# Mutating a minibinder against the bacterial ribonuclease P protein component

Target, the protein component of bacterial ribonuclease P: MLKTIDVTSHRLYKREKLRSVSAIDALFSHKPGIAGVMAFPVRAVWRLDGTRAGGTRFLVSVPKKRLRHAVDRVAMRRRIREAYRLHRAILPDTTTLPLDIAFIFVSDTLQPYRRIEDAVKKILSRISDSILKTTDADDAPSAD

Starting minibinder: QEFTRKELEEFLENLDDDEFDDIIDAAMDSLEDENGGYDFNDFDEYDYAPFFYFFLKALKKYMKKKRNQ

Predicted complex (target, then binder):
Amino acid sequence: MLKTIDVTSHRLYKREKLRSVSAIDALFSHKPGIAGVMAFPVRAVWRLDGTRAGGTRFLVSVPKKRLRHAVDRVAMRRRIREAYRLHRAILPDTTTLPLDIAFIFVSDTLQPYRRIEDAVKKILSRISDSILKTTDADDAPSAD
Amino acid sequence: QEFTRKELEEFLENLDDDEFDDIIDAAMDSLEDENGGYDFNDFDEYDYAPFFYFFLKALKKYMKKKRNQ
Repeated sequence: MLKTIDVTSHRLYKREKLRSVSAIDALFSHKPGIAGVMAFPVRAVWRLDGTRAGGTRFLVSVPKKRLRHAVDRVAMRRRIREAYRLHRAILPDTTTLPLDIAFIFVSDTLQPYRRIEDAVKKILSRISDSILKTTDADDAPSAD
Repeated sequence: QEFTRKELEEFLENLDDDEFDDIIDAAMDSLEDENGGYDFNDFDEYDYAPFFYFFLKALKKYMKKKRNQ
């Protein structure tokens, strides 16, 4: 626990923040290559950004229309972020995979950590599976 | 108001986590209002394309507020 808290956890957290206007534009565009995953109470939108080096980045949204009290929104954001950090190994190497993810809370009620954790794990598994299918799905040349 | 892409990117990179979360959530609230409901169980039926419009609107509003201080 010691060394990762001081330096590695802060650097990984900063690198893991999805804070680019162009990346957010691309992530929420209506274009091929954008994908969604639903695992109540969390939804994800994700994209591989082939234009950059670097690793996986994410953002979390818990809208006010879902939970009116700020303390509740803070709690759900924290649970989503913690579940990601504990289970990001489900993805290919997150330090080099240029994946952008938005996690969006979609429940009208507080959810226990275990439900958040199960949802995030399922989302990460589906993203991982989809990445493998995309790399395997390159088509044979057209016969035309 | 006219902000360059560079100004937007720099502001966003240096924003506090709480401020960023507020901007993202405000944009998501606006998107959910546009779609008229909370039952997004089937993601393929909903297009997030309008989110960026609301995100830019919220970001620029926040930047203008900071400028006037």

All structures and outcomes here were computed, and none was measured experimentally.

## Candidate 1

Changing Y to L at position 48 and A to S at 49, in the binder's third helix, left predicted binding about the same, so neither mutation was kept. Y48 had lain against target F28, R43, V45 and I104, whereas leucine reached only F28. S49 traded contact with target H30 for a backbone hydrogen bond to F28. The tyrosine's broad footprint was apparently dispensable in this pairing.

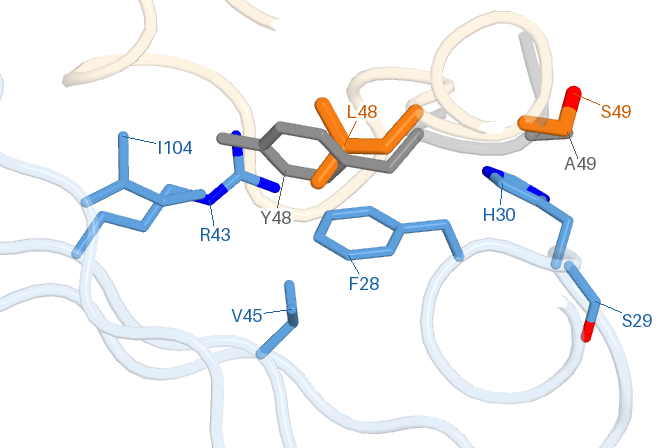
Y to L at 48 and A to S at 49 near target F28, H30 and R43, with old side chains gray, new ones orange and target residues blue. Each close-up shows one of several predicted models, with close polar atoms joined by dashes; the text counts only contacts that most of the models share.

## Candidate 2

With L to A at position 12, E to Q at 13, A to G at 27 and D to T at 44, the modelled interface improved, and this became the working design. In the first helix, A12 kept a backbone hydrogen bond to target R19 but gave up leucine's packing against R19, S20 and V21. Q13 and T44 only grazed the target, and G27 made no lasting contact. Elsewhere, binder R5 and E9 gained hydrogen bonds to target S22 and S20, respectively. No single mutation could be credited.

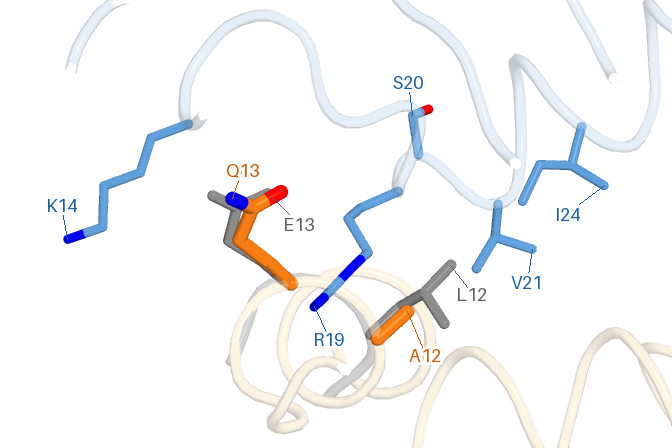
L to A at 12 and E to Q at 13, beside target R19, S20 and V21.

## Candidate 3

Mutating D to E at position 25 and F to V at 52 gave a large predicted loss. From the second helix, binder D25 had hydrogen-bonded to target S61 and the V62 backbone while pairing with R77. The longer glutamate formed salt bridges with target R73 and R77 but lost those hydrogen bonds, suggesting that reach mattered as well as charge. Valine also surrendered the third-helix phenylalanine's contacts with target V21 and I24.

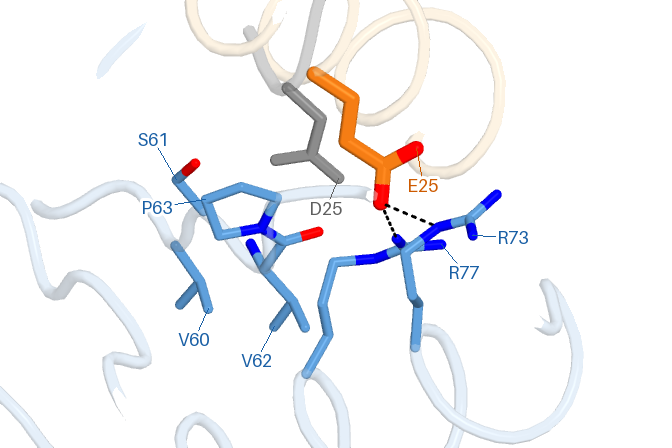
D to E at 25, with target S61, V62, R73 and R77.

## Candidate 4

The candidate with E to Y at position 9 and A to R at 49 scored below the working design. E9 had hydrogen-bonded to target S20 and S22 and to the backbone of V21 and S22, as a carboxylate often does near the start of a helix. Tyrosine merely rested against V21. Since R49 still touched target H30, the lost hydrogen bonds seemed the likelier cause.

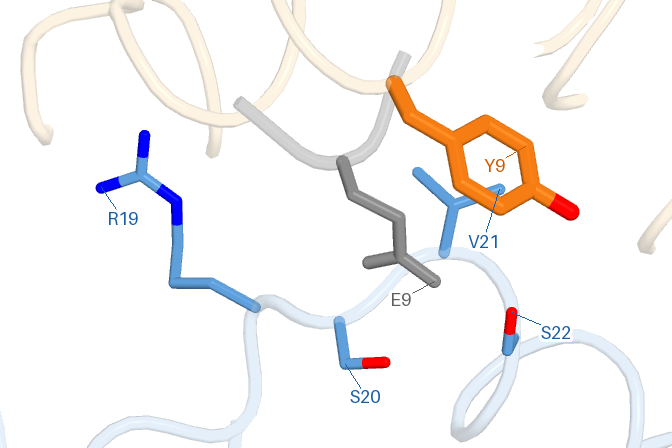
E to Y at 9, next to target S20, V21 and S22.

## Candidate 5

After A to K at position 49 and F to N at 51, the modelled interface deteriorated sharply. Binder F51 had leaned on target F28, which the small, polar asparagine hardly reached, and K49 lost alanine's contact with target H30. Removing the aromatic pairing was plausibly costly, though neither mutation was tested alone.

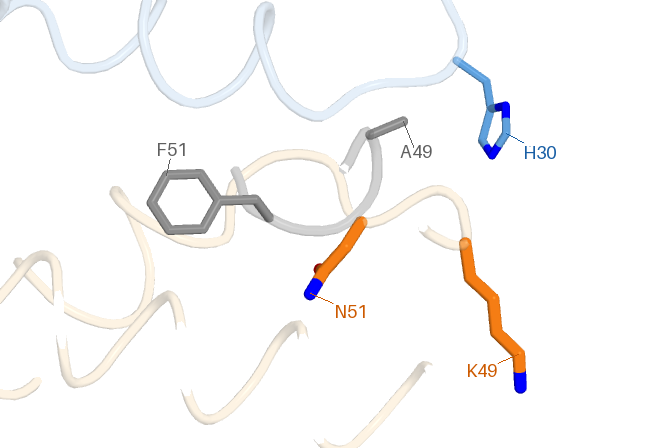
F to N at 51 and A to K at 49 near target H30, with the old binder laid onto the new pose.

## Candidate 6

L to N at position 15, F to Y at 20, D to E at 25 and F to M at 40 produced a steep predicted loss. The binder could not be placed reliably, so its new contacts were unknown. Previously, F20 had nestled against target R19, I24 and L59, while loop residues L15 and F40 made backbone hydrogen bonds to target R19 and R43. Disturbing binder D25 again was one possible cause among several.

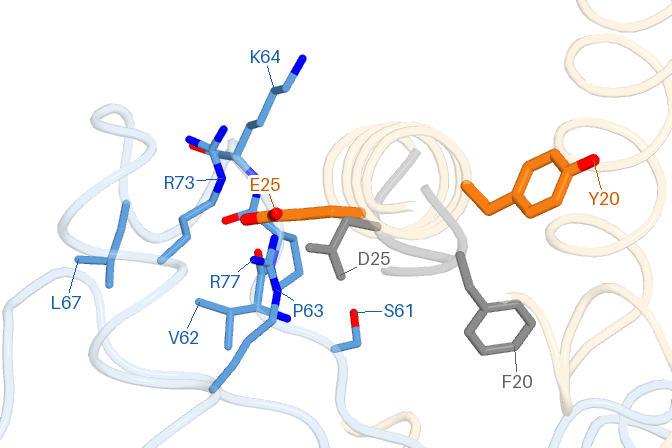
D to E at 25 and F to Y at 20, laid onto the earlier pose, with target S61, V62 and R77.

## Candidate 7

Combining N to Q at position 14, D to A at 29, E to L at 32 and Y to Q at 48 gave what was expected to be a much weaker binder. Alanine could not replace the hydrogen bonds from D29 to the backbone of target K64 and K65. L32 lay against target P63 and K65 without the former salt bridge to R66, and Q48 only brushed target F28 and S29. Position 14 had little contact to lose, so the other mutations were the stronger suspects.

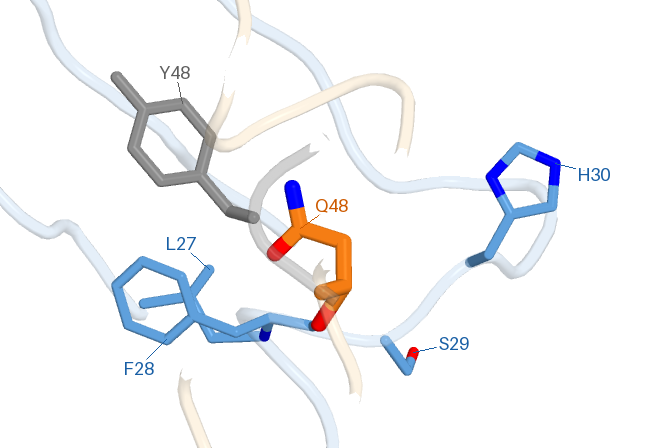
Y to Q at 48 near target F28, S29 and H30, with the old binder laid onto the new pose.

## Candidate 8

D to A at position 21, D to N at 29, E to R at 32 and F to N at 51 scored far below the working design. N29 preserved the hydrogen bonds to the target backbone, but A21 lost salt bridges to target R77 and R81, and R32 lost the one to R66. Stripping acids from a helix facing so many basic residues was probably unfavorable. N51 again made little contact with target F28.

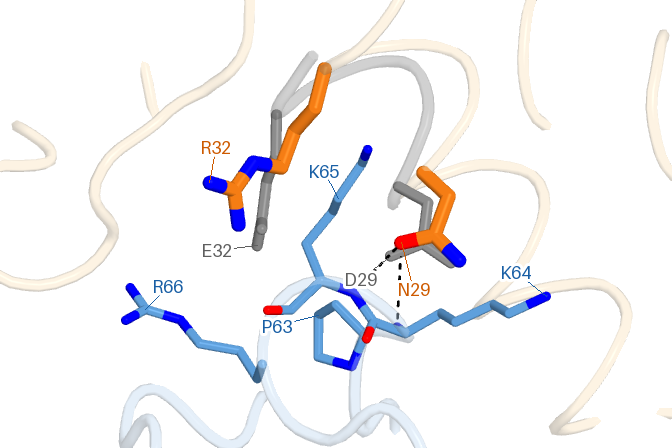
D to N at 29 and E to R at 32, beside target P63, K64, K65 and R66.

## Candidate 9

Predicted binding fell steeply with D to Y at position 25 and Y to F at 48. The bulky Y25 lay against target P63 and K65, without aspartate's bonds to S61, V62 and R77. F48 kept target F28 but exchanged R43, V45 and I104 for S29 and H30. Because leucine had been tolerated at 48, suspicion fell mainly on position 25.

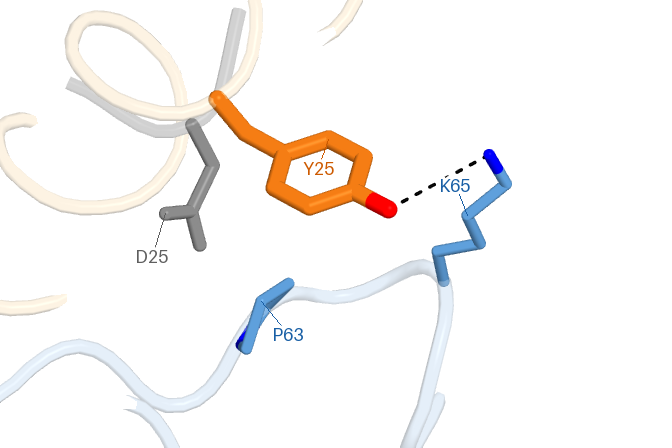
D to Y at 25 near target P63 and K65, with the old binder laid onto the new pose.

## Candidate 10

Mutating D to F at position 17, E to K at 32, D to T at 33 and E to S at 45 brought a large predicted loss. No trustworthy binding arrangement emerged. In the working design, D17 paired with target K17 and R19, E32 with R66, and D33 with K65, while E45 touched target I34 through G36. Removing these acids and adding a lysine probably spoiled the charge match.

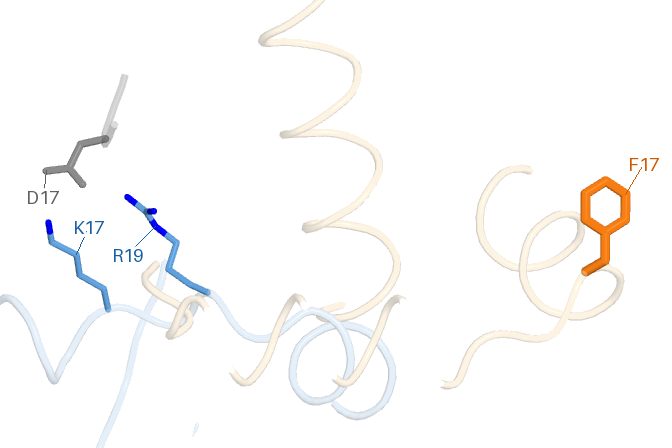
D to F at 17, laid onto the earlier pose beside target K17 and R19.

## Candidate 11

E to W at position 45 and A to Q at 49 scored about level with the working design, which stayed in place. Despite its size, the third-helix tryptophan touched only target I34, where glutamate had also reached A35 and G36. Q49 retained contact with target H30. Extra bulk offered no evident advantage.

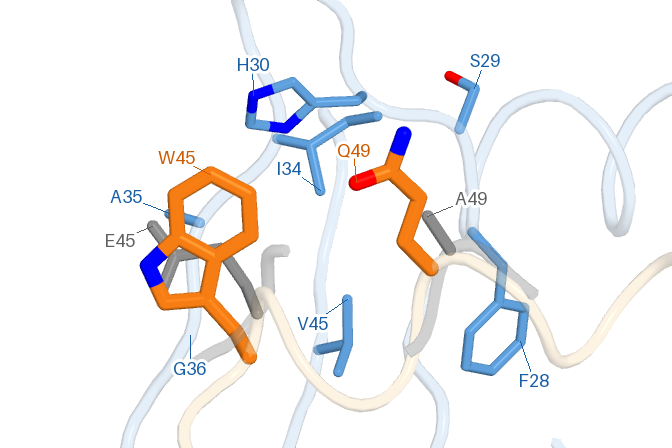
E to W at 45 and A to Q at 49, with target H30, I34, A35 and G36.

## Candidate 12

E to M at position 32 and Y to K at 46 yielded a predicted gain, and both were carried forward. Methionine gave up the salt bridge to target R66 but lay along P63, K65 and R66. Its flexible chain may have suited the proline ring and the hydrocarbon stems of the basic residues. K46 touched target H30 just as tyrosine had, and the mutations' shares could not be separated.

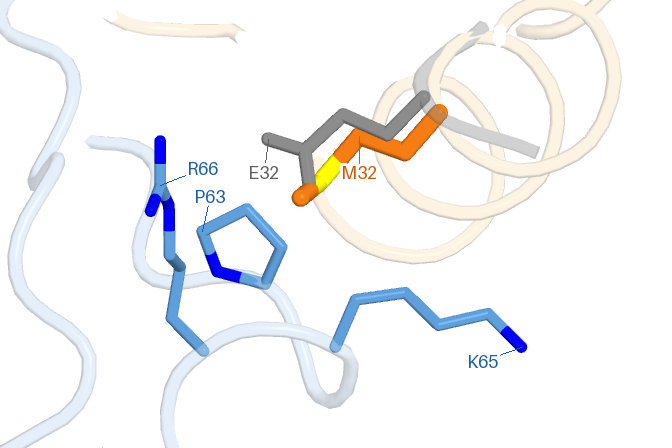
E to M at 32, alongside target P63, K65 and R66.

## Candidate 13

The modelled interface deteriorated badly with L to E at position 15, T to V at 44, F to E at 51 and F to T at 52. E15 kept its backbone hydrogen bond to target R19, and position 44 lost only a glancing contact. However, E51 no longer met target F28, and T52 abandoned target V21 and I24, just skimming target D25. Polar side chains were probably poor substitutes on this hydrophobic surface.

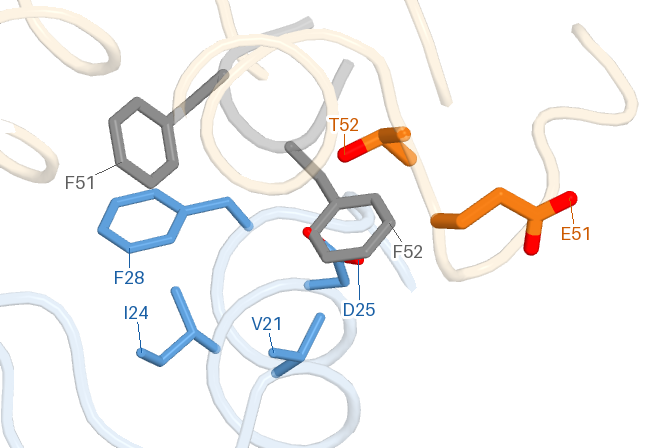
F to T at 52 and F to E at 51, facing target V21, I24, D25 and F28.

## Candidate 14

A to M at position 12 and A to E at 49 made no appreciable difference to predicted binding and were not adopted. M12 packed against target R19 and V21, but the backbone hydrogen bonds from binder positions 12 and 13 to R19 disappeared. E49 settled against target H30. Added packing may simply have offset the lost bonds.

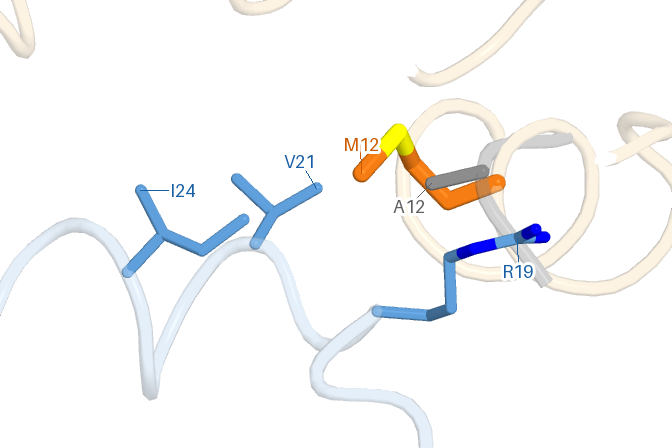
A to M at 12, near target R19, V21 and I24.

## Candidate 15

With R to K at position 5, L to D at 15, F to W at 40 and N to Q at 41, the candidate was expected to be a far weaker binder. Its position on the target was too uncertain to interpret. Beforehand, R5, the L15 backbone and N41 had hydrogen-bonded to target S22, R19 and R66, respectively, and F40 had only light contacts. These did not reveal which mutation mattered.

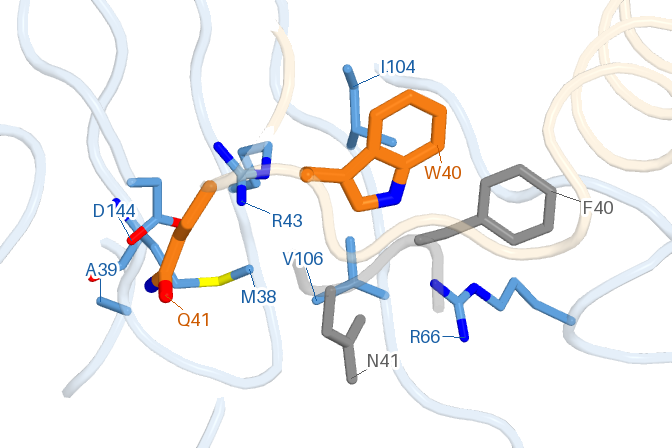
F to W at 40 and N to Q at 41, laid onto the earlier pose near target R43, R66 and V106.

## Candidate 16

M to D at position 28 and D to A at 33 caused a predicted loss. M28, in the second helix, had covered target P63 and I104, whereas aspartate hydrogen-bonded to the K64 backbone. A33 lost the salt bridge to target K65. The binder also shifted, shedding first-helix hydrogen bonds to target R19 and S22. An acid apparently could not stand in for methionine's packing, although the lost salt bridge may have contributed.

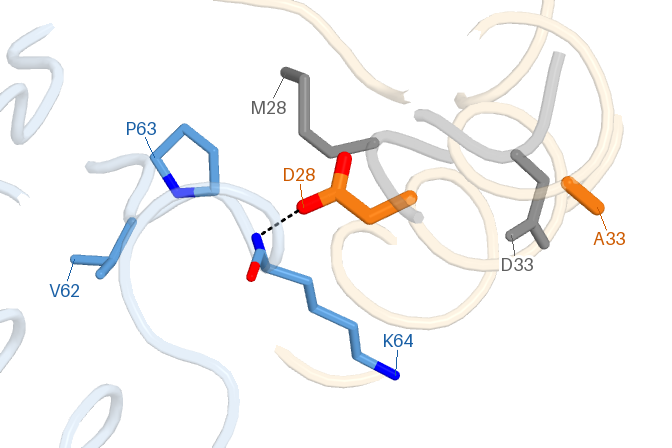
M to D at 28 and D to A at 33 near target V62, P63 and K64, with the old binder laid onto the new pose.

## Candidate 17

F to Y at position 43 and E to L at 45 scored above the working design and were kept. In the loop, Y43 maintained the backbone hydrogen bond to target R43. L45 lost glutamate's hydrogen bond to target G36 but touched V45 as well as I34 and A35, a nonpolar patch that plausibly suited leucine. Binder F40 also gained packing against target I104 and V106. Neither mutation was isolated.

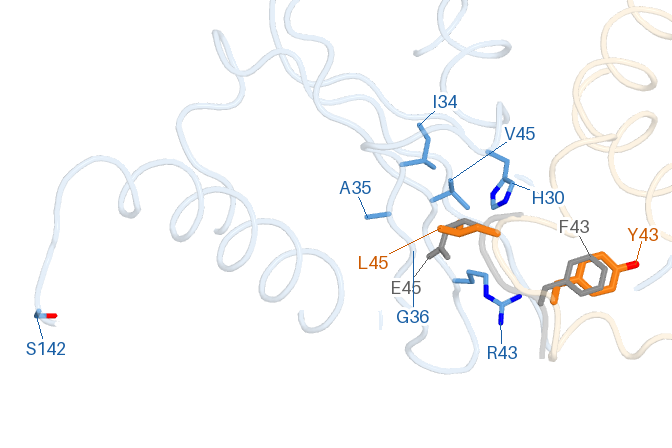
E to L at 45 and F to Y at 43, with target I34, A35, R43 and V45.

## The final design and the target's preferences

The best design combined candidates 2, 12 and 17, and its confidently modelled interface scored far above that of the start.

Final minibinder: QEFTRKELEEFAQNLDDDEFDDIIDAGMDSLMDENGGYDFNDYTLKDYAPFFYFFLKALKKYMKKKRNQ

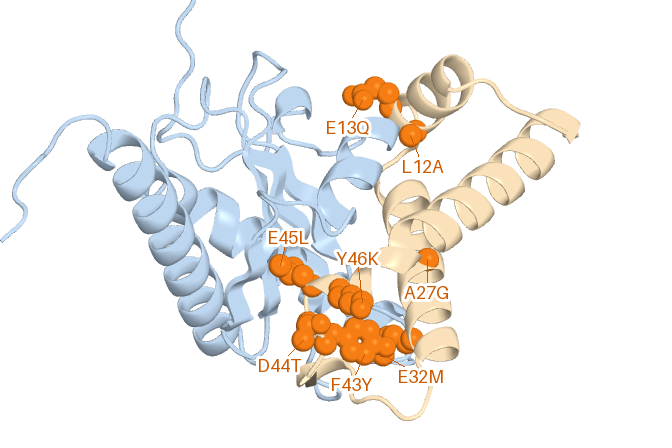
The final complex, with the target pale blue, the binder pale orange and side chains that differ from the start as orange spheres.

Because mutations came in groups, preferences at individual positions remained inferences. The predictions favored an acidic second helix, with binder D17 facing target K17 and R19, D21 facing R77 and R81, and D33 facing K65. They also favored carboxylates placed to bond with the target backbone: binder E9 at V21 and S22, D25 at V62, and D29 at K64 and K65. Every candidate that replaced binder D25, even with glutamate, fared far worse.

Alongside these, the predictions favored hydrophobic side chains: binder F20 and I24 against target L59, M28 against P63 and I104, F51 against F28, and F52 against V21 and I24. Flexible, nonpolar M32 and L45 both arrived in improved designs, so not every acid was needed. Positions 12 and 49 tolerated varied side chains.

The changes to avoid, on these predictions, were removing several acids together, putting a positive charge at 32 or an acid at 28, and replacing the phenylalanines at 51 and 52 with smaller or polar residues.